Fitting a helical minibinder to a helix-hairpin-helix domain-containing protein

A patch of beta strands rich in tyrosine poses a mixed chemical problem. Aromatic rings and aliphatic side chains offer surface to bury, but hydroxyls, amides and backbone groups lie among them, and covering these costs hydrogen bonds to water. Such a patch, with its neighboring loops, was the site for a 72-residue minibinder against a helix-hairpin-helix domain-containing protein from Oscillospiraceae.

The target sequence, possibly a single domain of that protein, was: MDKQHPLDETEQDKKLMKYRGYFDRAIYFNPVNKYCVLSIRTDDPAIPAECRSSYTYRDHLIRFTVTGYDLPRTDAIEILWEGEWQSSKYGTQLQILQWEEIVPQTTEGITGYLASGLLKGIGERTAEAIVTRFGLSALDVLEHSPERLLEIRGITKERLEDISLCHDSP

The starting binder was: QPKISPGEVEKMKKFAEENKGDPELVASKFAKYVRENKGTEEDIQILLQILGQESDEMVLIFVNMIEAMRRQ

Here is the predicted structure of the unmutated complex.
Amino acid sequence: MDKQHPLDETEQDKKLMKYRGYFDRAIYFNPVNKYCVLSIRTDDPAIPAECRSSYTYRDHLIRFTVTGYDLPRTDAIEILWEGEWQSSKYGTQLQILQWEEIVPQTTEGITGYLASGLLKGIGERTAEAIVTRFGLSALDVLEHSPERLLEIRGITKERLEDISLCHDSP
Amino acid sequence: QPKISPGEVEKMKKFAEENKGDPELVASKFAKYVRENKGTEEDIQILLQILGQESDEMVLIFVNMIEAMRRQ
């Protein structure tokens, strides 16, 4: 699931500000050096008012800007964004030093994550079937006992191998 | 549906390159262009790509200037 964990203790010695939220949109992405300027949406009231985007959306969620390199640009899963506020006379952004995925805690969240296209071999119907069979344990099964997916009609050994390749790194 | 013409793009690229030692100057000129011409989202993306070829600092300053303009 979280392929960048555990956190590197040396890089984490400084106290980092931590805010949860979903990727909203890429304001800028440089494919050469991977520099990102991203908008993040959140309901976390801890975001300082002066750091919030002034643009009002119908969802009534808070927007704030993050910067960094090689940051996730998917709204399939909520991210814990960890960094330092950087302020200038032009504005304030959270400079991201590290991030981690926040494991969904609802069947709806898990289904959305599984169906997001991040995991090859899992479409919406398959994601629903996995969550129907395993409930809140679905992600744990996928990580630790993926052979149990064969219990689901329509998942062949070949498809299971495809799904397992998506989980192969960290 | 960008409003910026290819000729304007080339002029702005040249300006950014010639003034890369002054990111605030470049970002200010680009933000002024957007304000004065009511630039579209496509225009802003084109300008961001031009600025990003020169420096991440220009990009960030420009983003902040655009956000300030949108507070109205």

Every structure here was modeled, and every verdict on binding was a prediction drawn from the modeled interface, not a measurement. Each candidate carried one or more substitutions in the best binder so far, the incumbent, and was compared with it.

The p.Val59Pro variant looked, in the prediction, like neither a better nor a worse binder than the starting design, which stayed the incumbent. Proline in the binder's fourth helix rested against target Tyr28, as valine had. Nearby, binder Asp56 traded its hydrogen bond to target Tyr69 for one to target Asn30, and binder Leu60 lost contact with target Thr67. Proline usually strains a helix, but here the model accommodated it with a local rearrangement.

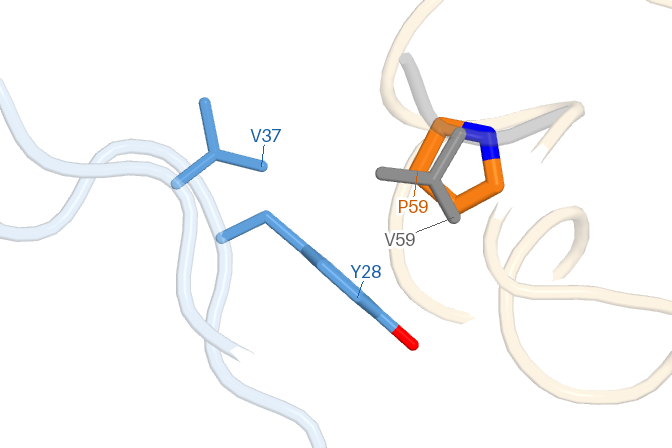
The p.Val59Pro substitution, with the old side chain in gray, the new one in orange, and target Tyr28 and Val37 in blue. In every panel, a dashed line is a polar contact in that particular model; the text goes by what most predictions agree on, which may be fewer bonds.

Binding was evaluated for p.Glu24Gln, which was predicted to hurt it. Glutamate in the binder's second helix had formed a salt bridge with target Lys89 while touching and hydrogen bonding to target Tyr90. Glutamine, similar in shape but neutral, preserved the tyrosine interactions and lost the salt bridge. The missing charge was therefore the likely cost, and Glu24 stayed.

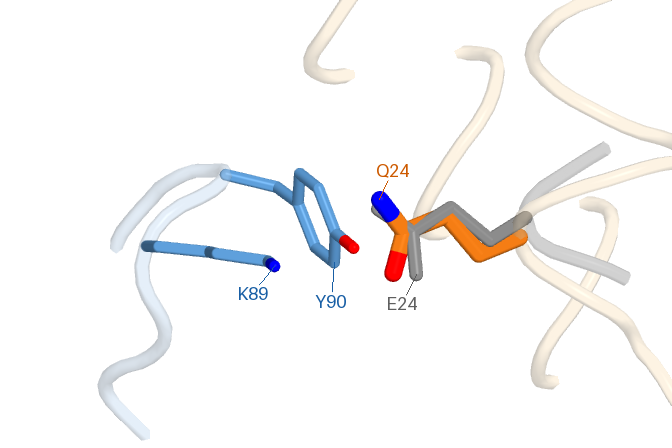
The p.Glu24Gln substitution beside target Lys89 and Tyr90.

Carrying p.Arg71Lys, the modeled complex appeared less stable than the incumbent's. Both side chains, at the end of the fourth helix, lay against target Ser54, and both carried a positive charge. The contacts did not explain the difference, and arginine was retained.

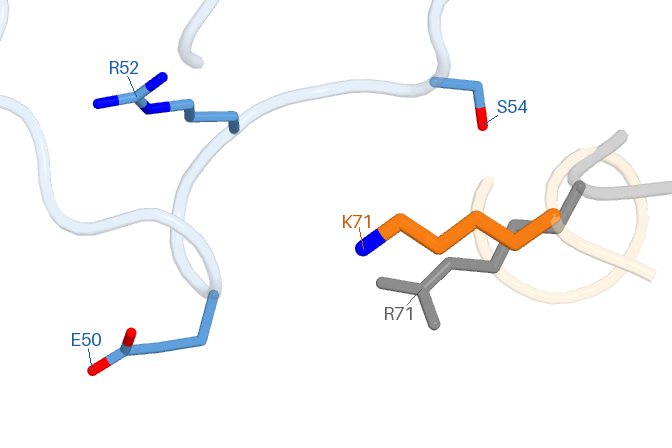
The p.Arg71Lys substitution near target Glu50, Arg52 and Ser54.

Predicted binding strength for p.Glu24Ile/p.Leu60Met/p.Met65Arg seemed lower than for the incumbent. Isoleucine at 24 gave up the glutamate's hold on target Lys89 and Tyr90. In the fourth helix, methionine at 60 met target Tyr90 instead of Thr67 and Gln93, while arginine at 65 left Tyr90 and only grazed Lys89, a like charge. Binder Val63 gained contact with target Val37, and binder Asn64 added packing against target Gln93 and a hydrogen bond to the Tyr90 backbone. These gains apparently fell short, though no single substitution could be blamed.

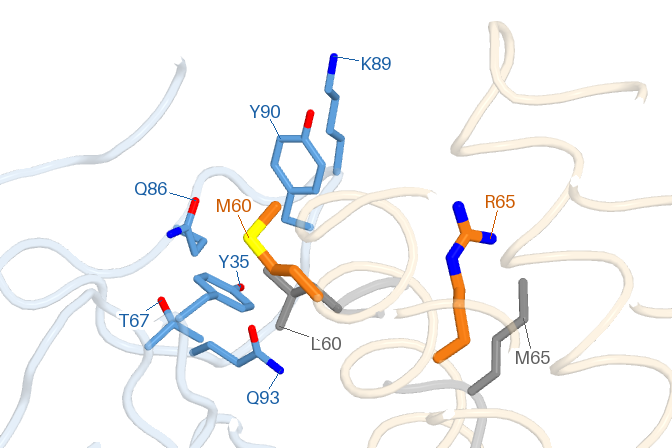
The p.Leu60Met/p.Met65Arg substitutions among target Thr67, Lys89, Tyr90 and Gln93.

The p.Ile66Val variant looked like a better binder in the prediction and became the incumbent. Neither isoleucine nor the smaller valine at this fourth-helix position made lasting contact with the target. A change in the binder's own packing might have been responsible, but the interface offered no direct explanation.

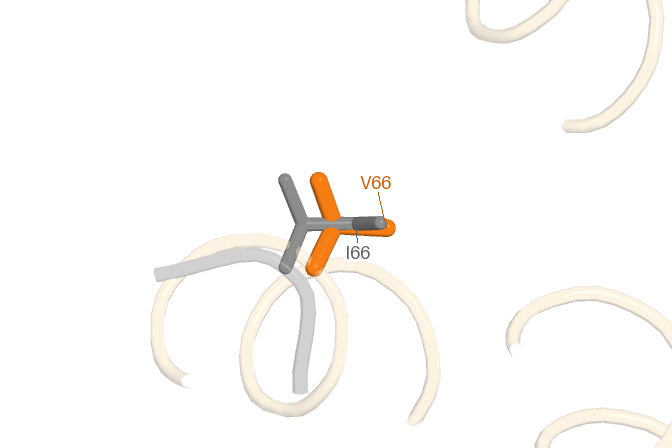
The p.Ile66Val substitution, with no target residue near enough to be drawn.

On this new background, p.Met65Thr was predicted to hurt binding. Methionine had reached from the fourth helix to lie against target Tyr90, which the short, branched threonine scarcely brushed. Binder Arg71 gained a hydrogen bond to target Ser54, and binder Arg70 no longer sat close to the like charge of target Arg25, yet the candidate still fell behind. Lost packing on the ring was a plausible cause, perhaps compounded by threonine's weaker preference for helices.

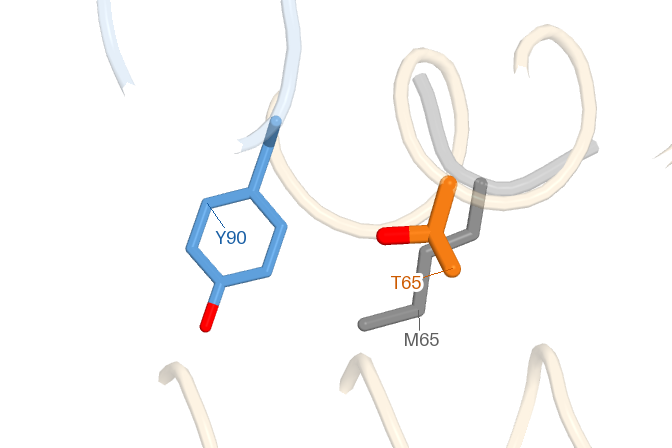
The p.Met65Thr substitution next to target Tyr90.

With p.Asn64His, the modeled complex appeared more stable, and the substitution was carried forward alongside Val66. Asparagine in the fourth helix had touched target Tyr90 and Gly91 and hydrogen bonded to Gln93. Histidine kept all of this and extended to target Thr92, although binder Asp56 lost its hydrogen bond to target Asn33. The imidazole probably suited the spot because it supplied a broader flat surface while still offering a polar partner to the glutamine.

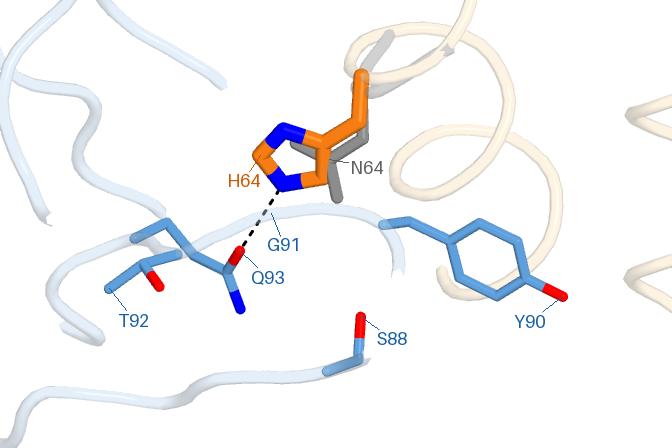
The p.Asn64His substitution with target Tyr90, Gly91, Thr92 and Gln93.

Computed binding strength for p.His64Ile was far lower than for the incumbent. Isoleucine leaned on target Tyr90 and Gln93, but lost Gly91 and Thr92 and had no side-chain group to hydrogen bond with the glutamine. Binder Gln45 also lost its bond to the backbone of target Ile27, while binder Asp56 regained target Asn33. Taken with asparagine and histidine, this suggested that position 64 needed a flat, polar group more than hydrophobic bulk.

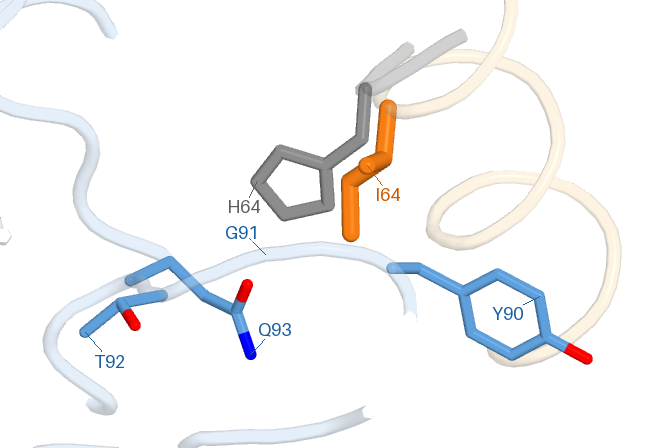
The p.His64Ile substitution facing target Tyr90, Gly91, Thr92 and Gln93.

The p.Ile61Leu variant was predicted to bind neither better nor worse than the incumbent and was not adopted. Either isomer sat against target Tyr90 from the fourth helix, and the return of the bond between binder Asp56 and target Asn33 brought no evident advantage. The ring seemed indifferent to where this aliphatic neighbor branched.

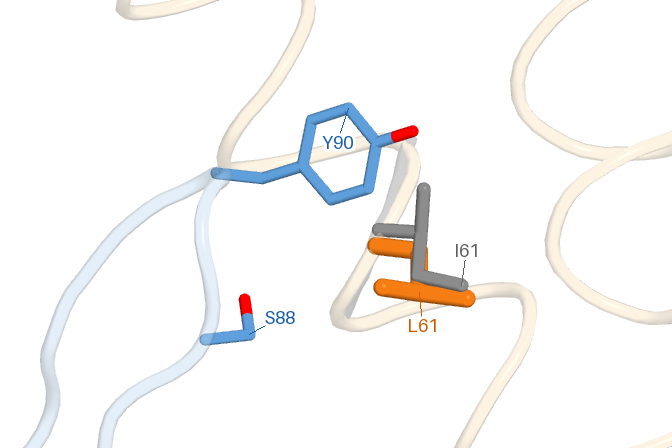
The p.Ile61Leu substitution against target Tyr90.

Binding was evaluated for p.Arg71Asn, which neither helped nor hurt in the prediction, so arginine remained. In the incumbent, Arg71 both touched target Ser54 and hydrogen bonded to it, whereas asparagine kept only the hydrogen bond. Since neutral asparagine was tolerated here and lysine had fared worse on an earlier background, positive charge alone did not seem to be what mattered.

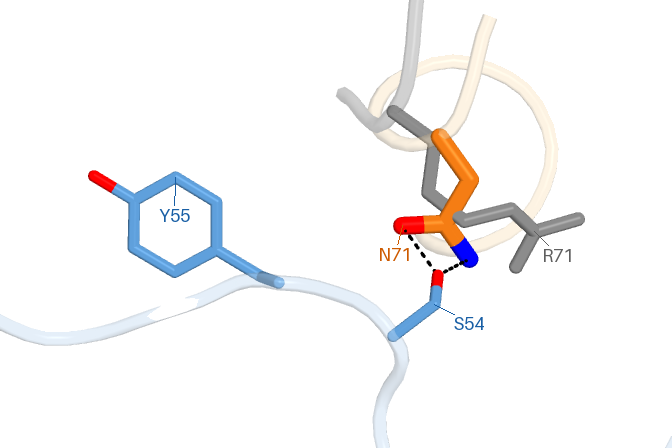
The p.Arg71Asn substitution near target Ser54 and Tyr55.

Carrying p.Gly52Trp/p.Asp56Leu/p.Leu60Thr, the complex was predicted to be far less stable than the incumbent's. Glycine in the third helix had skimmed target Tyr28 and Asn30. In the fourth, aspartate had touched target Tyr35 and hydrogen bonded to Tyr69, and leucine had covered target Val37, Thr67 and Gln93. The variant could not be placed reliably on the target, so its contacts were unknown. Added bulk, a lost polar partner and reduced hydrophobic cover could each have contributed.

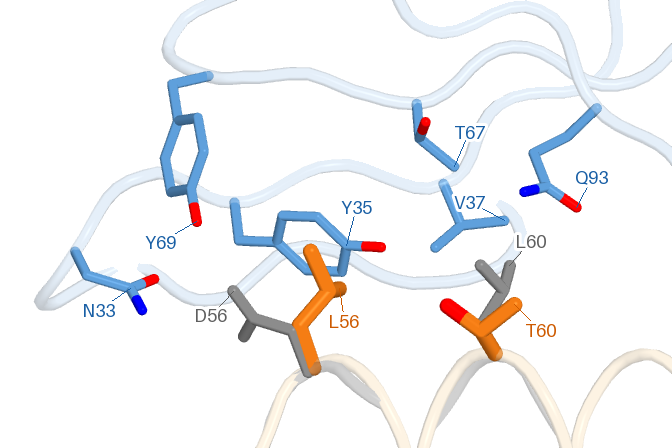
The p.Asp56Leu/p.Leu60Thr substitutions laid onto the earlier design's pose, with target Tyr35, Val37, Thr67, Tyr69 and Gln93.

Predicted binding strength for p.Gly52Ala alone was also far below the incumbent's. Like glycine, alanine made only glancing contact with target Tyr28 and Asn30, but binder Gln45, in the same helix, lost its hydrogen bond to the backbone of target Ile27. One possible reading was that even a methyl group disturbed the third helix's approach, though the local contacts did little to explain so large a drop.

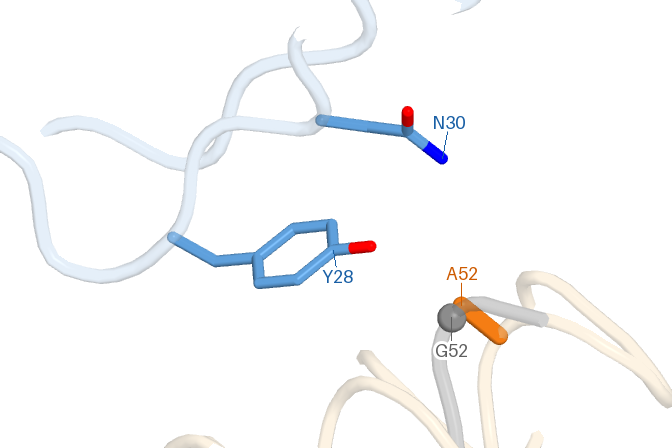
The p.Gly52Ala substitution opposite target Tyr28 and Asn30.

The p.Tyr33Trp/p.Glu36Asp/p.Ile61Leu variant looked about equal to the incumbent in predicted binding and was not kept. Binder positions 33 and 36, in the second helix, had no persistent target contact before or after, and leucine at 61 again took isoleucine's place against target Tyr90. A salt bridge between binder Glu67 and target Arg25 disappeared without an evident net cost, hinting that it was dispensable.

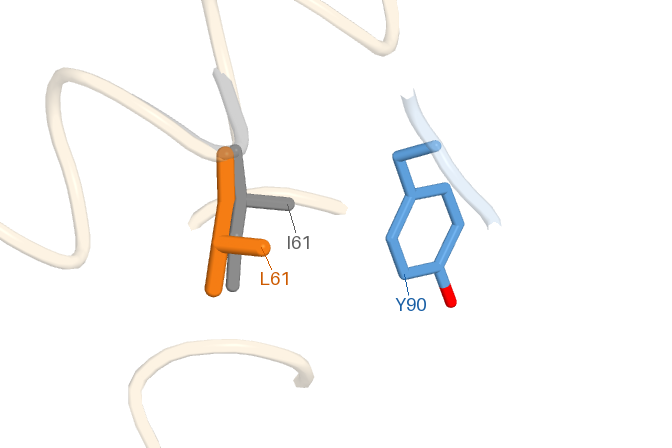
The p.Ile61Leu substitution from this candidate, beside target Tyr90.

When binding was computed for p.Leu60Tyr, the substitution hurt it badly. Leucine had spanned target Val37, Thr67 and Gln93, whereas tyrosine kept only Gln93. The salt bridge from binder Glu67 to target Arg25 also went, and new contacts from binder Asp56 to target Asn33 and binder Val59 to target Tyr35 did not make up the loss. The long, rigid aromatic side chain probably could not settle where leucine had fitted.

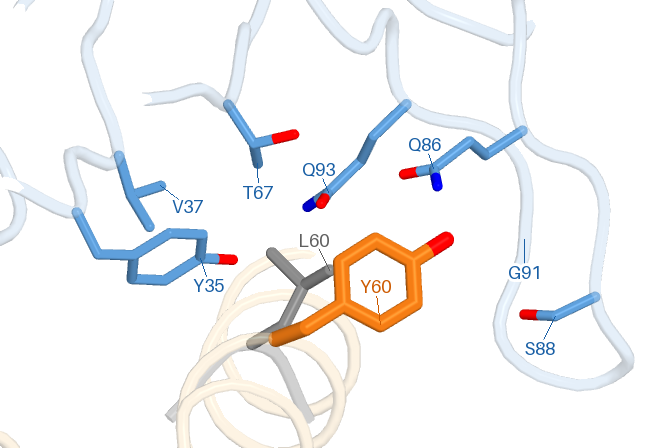
The p.Leu60Tyr substitution among target Tyr35, Val37, Thr67 and Gln93.

With p.Gln49Val, the modeled complex appeared less stable than the incumbent's. Glutamine in the third helix had lightly brushed target Tyr28 and Phe29, and valine brushed only Tyr28. Binder Asp56 gained its bond to target Asn33, but binder Gln45 let go of the target Ile27 backbone, as did binder Glu67 of target Arg25. The damage may have been indirect, with a beta-branched residue altering how this helix sat.

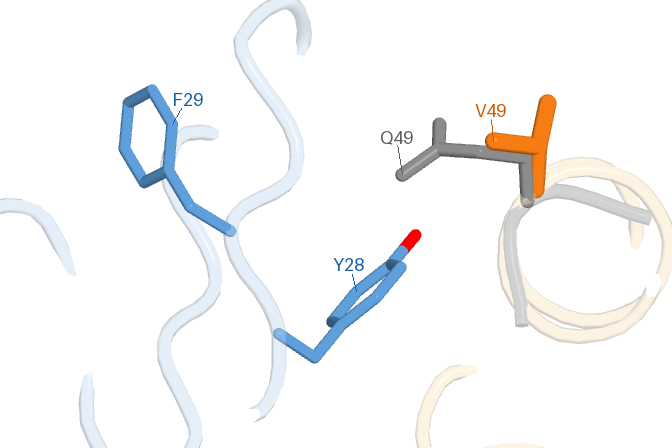
The p.Gln49Val substitution near target Tyr28 and Phe29.

Predicted binding strength for p.Ala31Val/p.Leu60Ile/p.Glu67Phe seemed higher, and this candidate became the incumbent. Position 31, in the second helix, made no sustained target contact either way. Isoleucine at 60 preserved the packing on target Val37, Thr67 and Gln93. Phenylalanine at 67, in the fourth helix, exchanged the salt bridge with target Arg25 for contact with target Ile27. Binder Asp56 also bonded to target Asn33, and binder Val59 reached target Tyr35. Covering a hydrophobic side chain can be worth more than an exposed ion pair, but the three substitutions arrived together and none could take the credit alone.

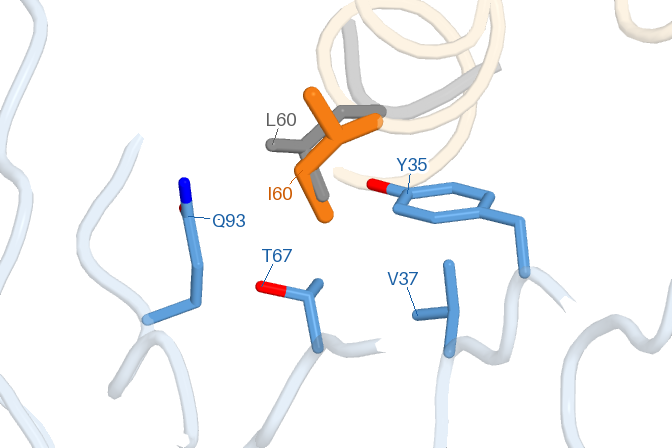
The p.Leu60Ile substitution with target Tyr35, Val37, Thr67 and Gln93.

The p.Gln45Ser/p.Ile60Leu/p.His64Asn variant looked like a far worse binder than the incumbent in the prediction. Serine at 45, in the third helix, lost the hydrogen bond to the target Ile27 backbone, presumably for lack of reach. Leucine at 60 kept the same partners as isoleucine, while asparagine at 64 gave up target Thr92, and binder Val63 lost target Val37. The drop fitted the earlier preference for histidine and a role for Gln45, without separating their shares.

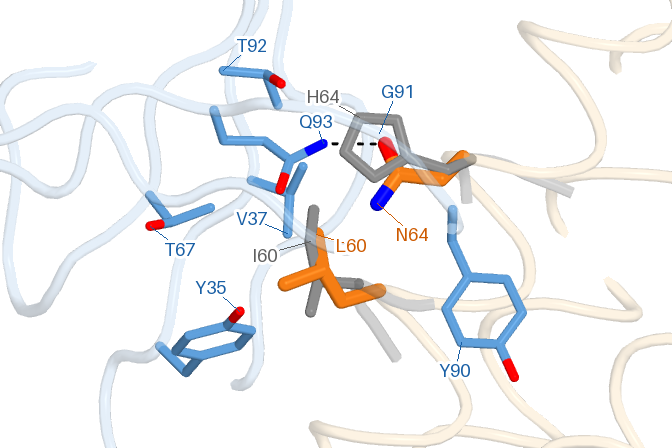
The p.Ile60Leu/p.His64Asn substitutions among target Val37, Thr67, Tyr90, Thr92 and Gln93.

The best design overall therefore carried p.Ala31Val/p.Leu60Ile/p.Asn64His/p.Ile66Val/p.Glu67Phe. It was predicted to bind far better than the starting design, and its interface was modeled with confidence.

Its sequence was: QPKISPGEVEKMKKFAEENKGDPELVASKFVKYVRENKGTEEDIQILLQILGQESDEMVIIFVHMVFAMRRQ

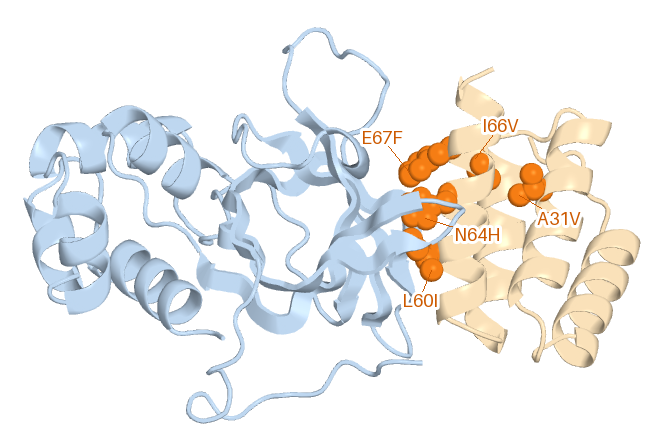
The whole final complex, with the target in pale blue, the binder in pale orange, and side chains that differ from the start as orange spheres.

The predictions favored a binder whose fourth helix laid hydrophobic side chains across the target's strands. Position 60 did best with isoleucine or leucine over target Val37, Thr67 and Gln93. Around it, binder Val59 met target Tyr28 and Tyr35, binder Val63 met target Ile27 and Val37, and binder Phe67 added cover on Ile27. Target Tyr90 was best served by isoleucine or leucine at 61, methionine at 65 and histidine at 64, whose flat, polar ring also reached target Thr92 and bonded to Gln93. Away from the contacts, valine was preferred to isoleucine at 66.

The favored polar contacts ran from binder Gln45 to the target Ile27 backbone, from binder Asp56 to target Asn33 and Tyr69, and from binder Glu24 to target Tyr90. Glutamate outperformed glutamine at 24, although its salt bridge was absent from the final model. The third helix, with Leu48 on target Tyr28, fared best keeping Gln49 and Gly52. The changes to avoid, by these predictions, were tyrosine at 60, isoleucine at 64 and even an alanine at 52, followed by the milder penalties of threonine at 65, valine at 49 and lysine at 71.